Q: The target is the DUF5615 domain-containing protein from Ginsengibacter hankyongi.

Target sequence: MIMQTFTIVIDVGVGRVIEEWLSQQGYNIIAISKVNPEMTDYDIIQMANKEDAIIITMDKDFGELVFKTHLPHKGILLLRLDDAVSEEKLSAIQNILPDYLAQIQNHFSVYQNGKLRIRNYTNE

Starting nanobody, numbered sequentially along the chain: QVQLVESGGGLVQAGGSLRLSCAASGRTSDIKTMGWFRQAPGKERESVAAIGWSDDFTHYADSVKGRFTISRDNSKNTVYLQMNSLKPEDTAVYYCAATNIDFEFDPEDYDYWGQGTQVTVSS

The predicted pose of the binder on its target:
């Protein structure tokens, strides 16, 4: 058996249901709501880089920061889910992570309008 | 439905400058990202620059970084491409495009396209 231990940083606003499901799947979860909910987006990226973790967020400010500053990161998944309830957020994650986790690493990815787009250009 | 109209193309000497404009009309509230694309004869359409409609996103192709600047004027529903230090290889038809997807740079994810404006850079 190969133990796969991925660390995922979860930004404020993603939700506890998603945090719990990811933990049940065996991911190592760092929830910003529990570590320090006032961390800046910059500090969250630096922590995720130290932990070799992808970031899951609903805050498009991460995209603005990354594309403006070319800040290196280990992967960011931005969920753009207008007016989504917890069940819809969870369904999106369940459809994305099992199949696309390796492709999301080191890329800025956006899930919006039912489509996952993993950017062809990286911040490398 | 969104309509896009480009203007500002023309003939210019190498080293010169041009400013392209793209006026958007119709249901512009759905737009998330606007982009400039170009297609030279015998080549595939390529991405030049993109800008967020209501955020600070900008992105440039490596071939134009430092020479081209994308900007917007929300009061006029207009996006601009300032092209400086033009080279003969910048010769192409330039297209404005819009998408309802954030942070998008791939032309295949753009839904609305202008008719294009010719830019010709002579040596």
């Amino acid at each position: 058996m190969i133990m796969q231990t991925f660390t995922i940083v979860i930004d404020v606003g993603v939700g506890r249901v998603i945090e719990e499901w990811l933990s049940q799947q065996g991911y190592n979860i760092i929830a910003i709501s529990k570590v320090n909910p006032e961390m800046t987006d910059y500090d969250i990226i630096q922590m995720a880089n130290k932990e070799d973790a992808i970031i899951i967020t609903m805050d498009k400010d991460f995209g603005e920061l990354v594309f403006k500053t070319h800040l290196p990161h280990k992967g960011i998944l931005l969920l753009r889910l207008d007016d989504a309830v917890s069940e819809e957020k969870l369904s999106a994650i369940q459809n994305i992570l099992p199949d696309y986790l390796a492709q999301i690493q080191n890329h800025f990815s956006v899930y919006q309008n039912g489509k996952l787009r993993i950017r062809n250009y990286t911040n490398e | 439905q969104v309509q896009l109209v480009e203007s500002g193309g023309g003939l210019v000497q190498a080293g010169g400058s041009l400013r392209l404009s793209c006026a958007a009309s119709g249901r512009t509230s759905d737009i998330k990202t606007m982009g400039w694309f170009r297609q030279a004869p015998g080549k595939e359409r390529e991405s030049v620059a993109a800008i967020g409609w209501s955020d600070d996103f900008t992105h440039y192709a490596d071939s134009v970084k430092g020479r081209f600047t994308i900007s917007r004027d929300n009061s006029k529903n207009t996006v601009y491409l300032q092209m400086n230090s033009l080279k003969p290889e910048d010769t192409a038809v330039y297209y404005c495009a819009a998408t309802n997807i954030d942070f998008e740079f791939d032309p295949e994810d753009y839904d609305y396209w202008g008719q294009g404006t010719q830019v010709t850079v002579s040596s």

All structures and binding effects here are computed predictions, not measurements. What happens with H59W and I101M in the binder?

A: His59 in CDR2 rests against the target's Tyr121, and Ile101 in CDR3 against its Arg117. The pair is predicted to stabilize the complex and becomes the baseline. Trp59 finds no steady partner, while Met101 lies along target Lys115. Binder Phe105 gains contact with the target's Phe67 and Arg119, and binder Phe103 loses a backbone hydrogen bond to that arginine. The benefit may come from CDR3 resettling, but neither swap can be credited alone.

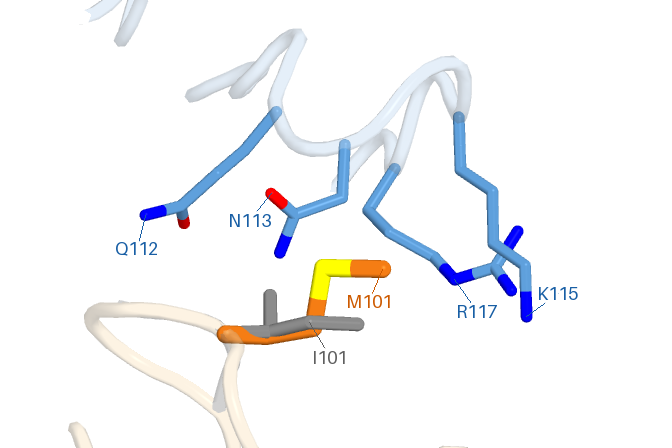
I101M near target Lys115 and Arg117, with the old side chain gray, the new one orange and target residues blue. Throughout, dashed lines are the polar contacts of just the one model drawn; the text goes by what most predictions agree on, which may be fewer bonds.

Q: What about D55M with F105Y?

A: Asp55 in CDR2 forms a salt bridge with target Lys60 but also presses against the like-charged Glu64. Phe105 touches the target's Phe67 and Arg119. This variant is predicted to be harmless but no better, so the baseline stays. Met55 still touches Lys60, Tyr105 keeps the same partners, and binder Asp56 gains contacts with target Glu64 and Lys68. These gains may offset the lost salt bridge.

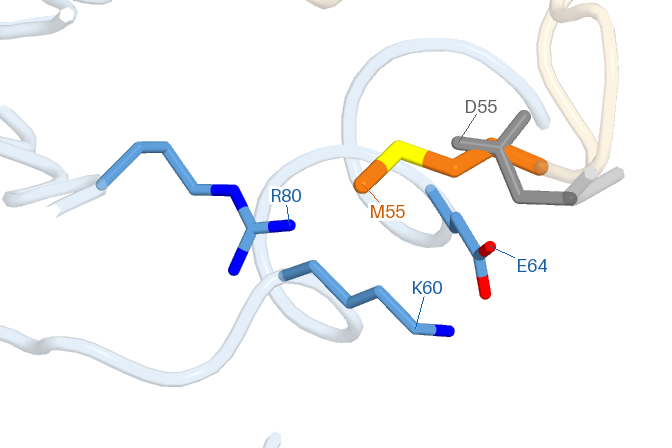
D55M beside target Lys60, Glu64 and Arg80.

Q: And N100D by itself?

A: Asn100 in CDR3 hydrogen-bonds to target Asn113 through both backbone and side chain. The swap is predicted to leave stability about unchanged and is not kept. Asp100 only grazes the target's Gln112 and Asn113, which suggests those bonds contribute little here.

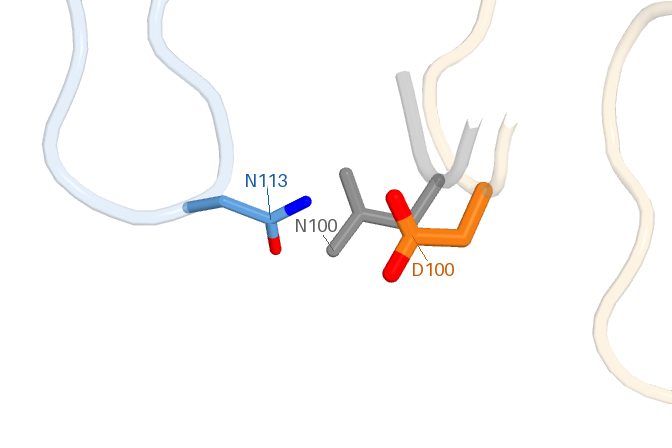
N100D beside target Asn113.

Q: How do D55E and N100Y fare?

A: Asp55 pairs with target Lys60, and Asn100 bonds to target Asn113. Together the swaps are predicted to destabilize the complex severely, and both are dropped. No reliable binding arrangement emerges. Both side chains grow, so crowding is plausible, though it cannot be assigned to either.

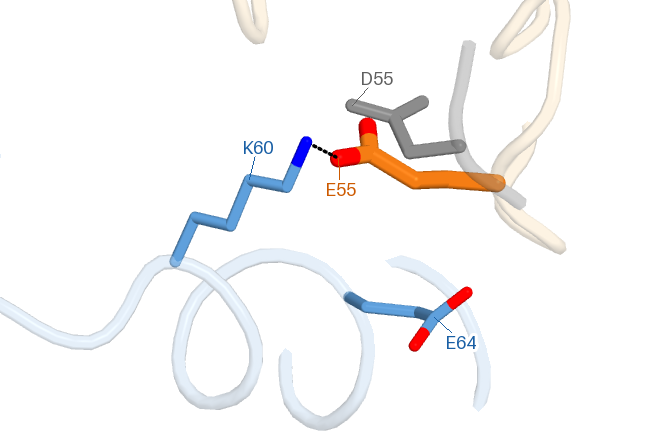
D55E with target Lys60 and Glu64.

Q: What does W59R do alongside F105Y?

A: Trp59 has no lasting contact, while Phe105 leans on the target's Phe67 and Arg119. The combination is predicted to be very harmful, so the baseline stands. The nanobody cannot be placed with confidence. Since Tyr105 is tolerated alongside D55M, suspicion falls on Arg59, whose positive charge may suit this lysine- and arginine-rich surface poorly.

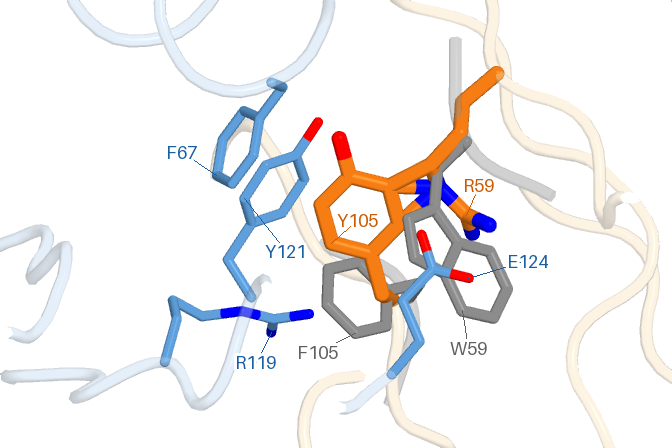
F105Y and W59R with target Phe67, Arg119, Tyr121 and Glu124.

Q: Suppose the swaps are D56A and F103I?

A: Asp56 in CDR2 sits near the like charge of target Glu64. Phe103 in CDR3 nestles among the target's Lys60, Gly63, Glu64, Phe67, Leu78 and Phe108, a pocket formed by helix and strands. This variant is predicted to destabilize the complex greatly and is set aside. Its placement is too uncertain to show contacts. Removing a repulsion seems unlikely to hurt, so the likelier cause is that a smaller, branched side chain fills the pocket poorly.

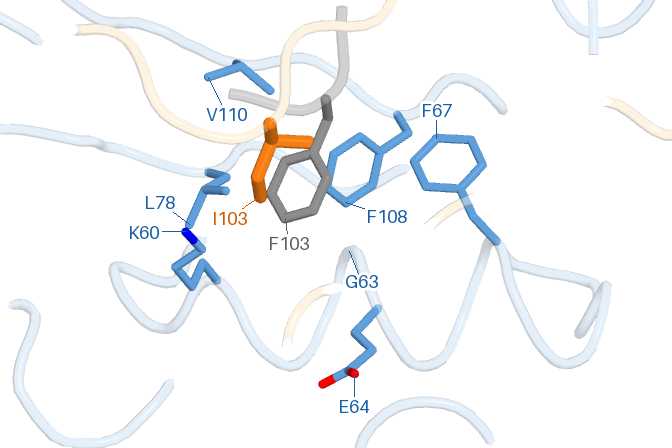
F103I among target Lys60, Phe67, Leu78 and Phe108.

Q: What about F103R with D109Y?

A: Phe103 occupies that pocket, and Asp109 in CDR3 forms salt bridges with the target's Arg117 and Arg119. The swaps are predicted to be highly harmful and are not carried forward. There is no dependable model of the complex. Burying a charge among nonpolar residues and removing the arginines' acidic partner could each be costly.

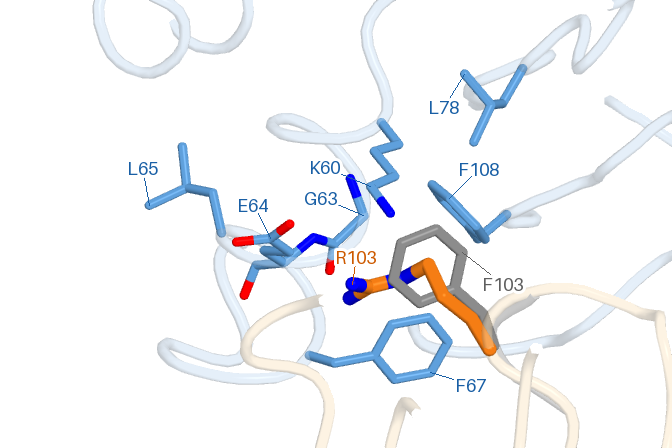
F103R laid onto the baseline pose, among target Glu64, Phe67, Leu78 and Phe108.

Q: What does E104L do?

A: Glu104 in CDR3 makes a salt bridge with target Arg119 in the baseline. Replacing it is predicted to be helpful, and this variant becomes the baseline. Leu104 lies against target Arg117. Binder Phe57 gains the target's Glu64 and Lys68, and binder Met101 reaches its Val110, although a few other contacts lapse. Arginine has a hydrocarbon stem as well as a charged tip. With binder Asp109 already pairing with both arginines, covering a stem may be worth more than a second acid.

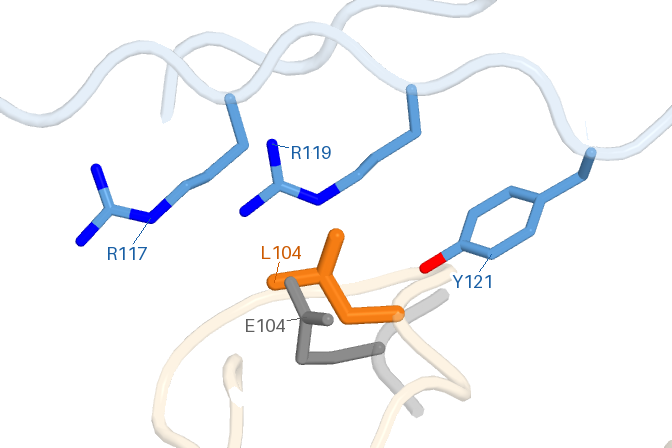
E104L near target Arg117, Arg119 and Tyr121.

Q: And F103W together with L104P?

A: Phe103 fills the target's pocket, and Leu104 covers its Arg117. The pair is predicted to destabilize the complex sharply, leaving the baseline as it is. No convincing bound position appears. Tryptophan may be too large for the pocket, or proline may distort the loop, and the two cannot be separated.

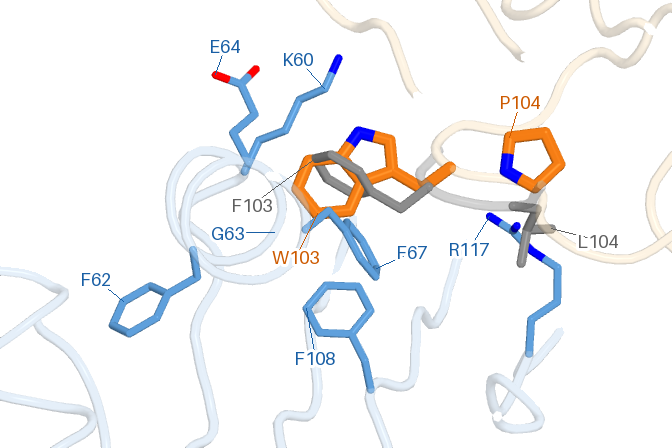
F103W and L104P with target Gly63, Phe67, Phe108 and Arg117.

Q: How does N100D do when paired with D106Y?

A: Asn100 has a backbone hydrogen bond to target Asn113, and Asp106 in CDR3 only brushes the target's Arg119 and Tyr121. These swaps are predicted to stabilize the complex, and both enter the baseline. Asp100 keeps the backbone bond and adds a salt bridge with target Lys115. Tyr106 settles against Arg119 and Tyr121 and hydrogen-bonds to the backbone of target Asn120. N100D alone is neutral on an earlier baseline, which points toward the tyrosine, but the salt bridge is new and may also contribute.

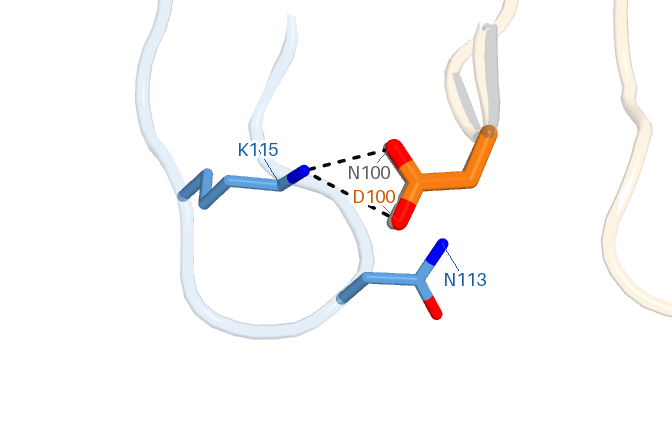
N100D with target Asn113 and Lys115.

Q: What comes of F103I with D109F?

A: Phe103 sits in the pocket, and Asp109 bridges the target's Arg117 and Arg119. This variant is predicted to be very harmful and is discarded. The nanobody shifts, and Ile103 touches only the target's Lys60, Leu78 and Val110. Phe109 spreads over its Phe108, Val110 and both arginines, while binder Asp55 loses its salt bridge. The new packing apparently cannot make up for a poorly filled pocket and the lost charge pairs.

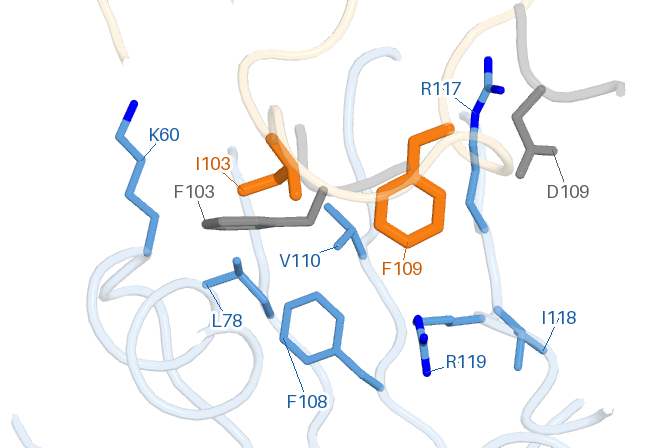
F103I and D109F with target Leu78, Phe108, Val110, Arg117 and Arg119.

Q: What about D102E and F103N?

A: Asp102 in CDR3 forms salt bridges with the target's Lys60 and Arg80 and hydrogen bonds with its Gln112, right beside the pocket holding binder Phe103. Changing both is predicted to destabilize the complex heavily, so neither swap stays. The binding position becomes uncertain. Glutamate keeps the charge but may overreach, and asparagine is probably too small and polar for the pocket.

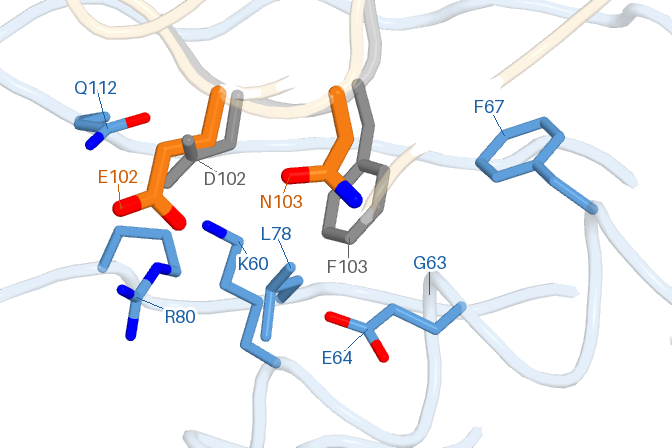
F103N and D102E laid onto the baseline pose, with target Lys60, Phe67, Arg80 and Gln112.

Q: How do K32H and D55Q turn out?

A: Lys32 in CDR1 makes only glancing contact with the target's Asp82 and Gln112, while Asp55 pairs with its Lys60. The variant is predicted to be strongly harmful and is not adopted. No trustworthy pose results. Losing the salt bridge might matter, yet the earlier D55M variant tolerates that loss, so the contacts do not explain this result.

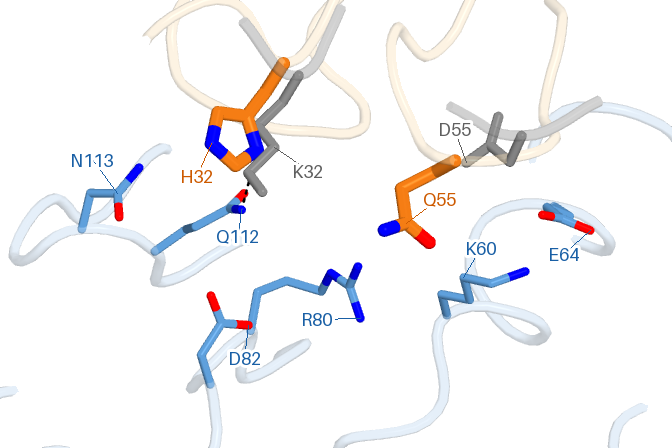
D55Q and K32H with target Lys60, Glu64, Asp82 and Gln112.

Q: And D102S with D109R?

A: Asp102 pairs with the target's Lys60 and Arg80, and Asp109 with its Arg117 and Arg119. These swaps are predicted to destabilize the complex badly, and the baseline holds. The nanobody has no well-defined position. One acid is removed and the other reversed, which probably replaces attraction to this basic surface with repulsion.

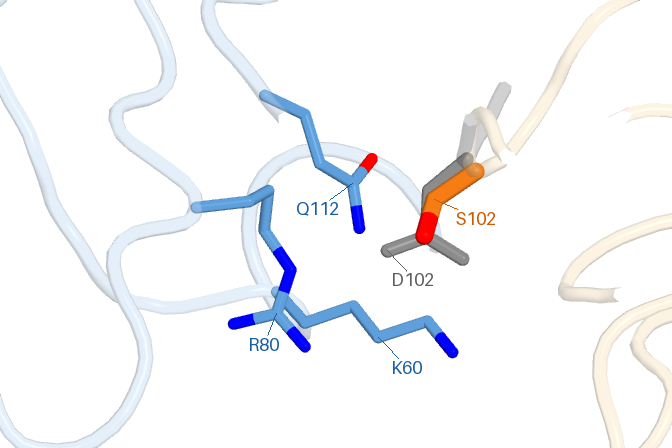
D102S laid onto the baseline pose, near target Lys60, Arg80 and Gln112.

Q: What is the effect of D55S and F103V?

A: Asp55 bridges to target Lys60, which also lines the pocket around binder Phe103. The pair is predicted to be severely harmful and is left behind. No contacts can be read with confidence. Valine probably leaves much of the pocket empty, though the serine may share the blame.

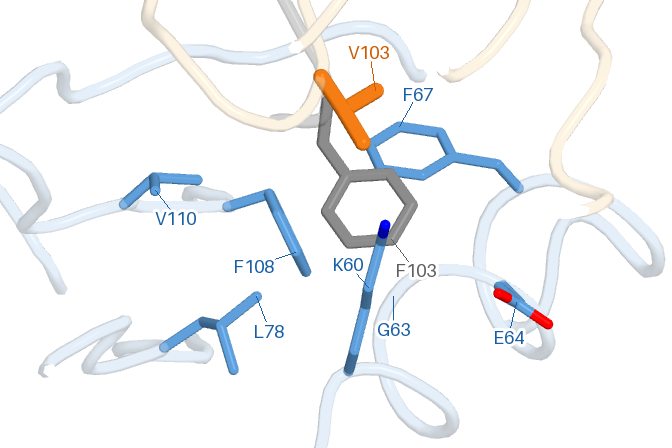
F103V laid onto the baseline pose, among target Phe67, Leu78, Phe108 and Val110.

Q: What about F105W alone?

A: Phe105 now touches the target's Phe67 and Tyr121, with a backbone hydrogen bond to the latter. The swap is predicted to destabilize the complex greatly, so phenylalanine stays. Trp105 keeps Phe67 but trades Tyr121 for target Arg119. Hydrogen bonds also disappear between binder Tyr106 and target Asn120, and between the binder's framework Lys65 and target His70. The larger ring seems to push its surroundings out of register.

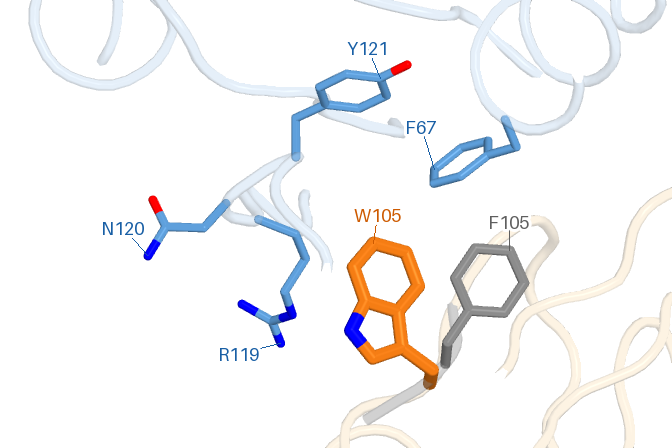
F105W with target Phe67, Arg119, Asn120 and Tyr121.

Q: And D102Y?

A: Asp102 engages the target's Lys60, Arg80 and Gln112. This single swap is predicted to be very harmful and is rejected. No credible bound arrangement remains. Tyrosine removes the charge and adds bulk. Taken with the glutamate and serine variants, this suggests that the site needs a short acid.

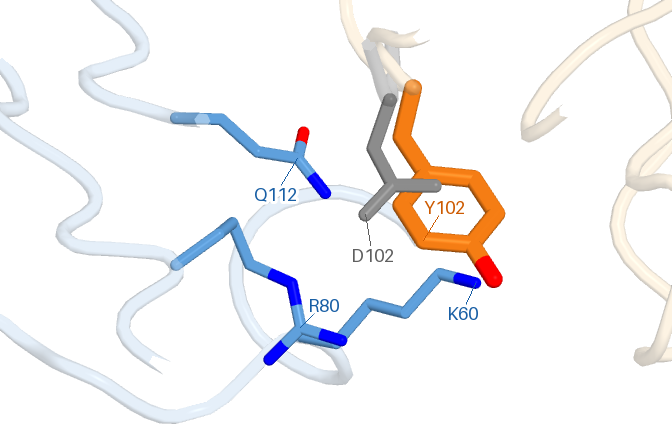
D102Y laid onto the baseline pose, beside target Lys60, Arg80 and Gln112.

Q: Which design comes out best overall?

A: The one carrying H59W, N100D, I101M, E104L and D106Y. It is predicted to form a far more stable complex than the start, with a confidently modelled interface.

Its sequence: QVQLVESGGGLVQAGGSLRLSCAASGRTSDIKTMGWFRQAPGKERESVAAIGWSDDFTWYADSVKGRFTISRDNSKNTVYLQMNSLKPEDTAVYYCAATDMDFLFYPEDYDYWGQGTQVTVSS

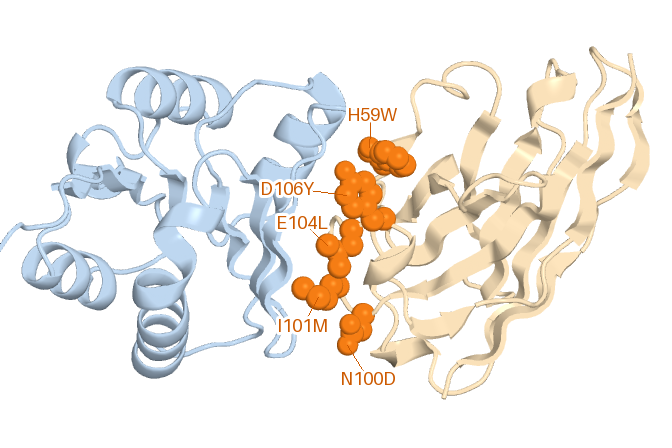
The whole final complex, with the target pale blue, the binder pale orange and side chains that differ from the start as orange spheres.

Q: What does this target want from a binder?

A: The predictions favor an interface carried by CDR3, with Phe103 in the pocket lined by the target's Phe67, Leu78 and Phe108. Every variant replacing it fares far worse, although each also carries a second swap. Around it they favor short acids facing the target's basic residues: most clearly Asp102 for Lys60 and Arg80, and probably Asp109 for Arg117 and Arg119 and Asp100 for Lys115.

They also favor packing along the target's long side chains and rings, with binder Met101 and Leu104 on Arg117, binder Phe105 on Phe67 and Tyr121, and binder Tyr106 on Arg119 and Tyr121. CDR2 adds contacts with the helix through Asp55 and Phe57. The changes to avoid, by these predictions, are replacing Phe103, giving up the aspartate at 102 or 109, and enlarging Phe105 to tryptophan. Added arginines are also suspect, though none appears in isolation.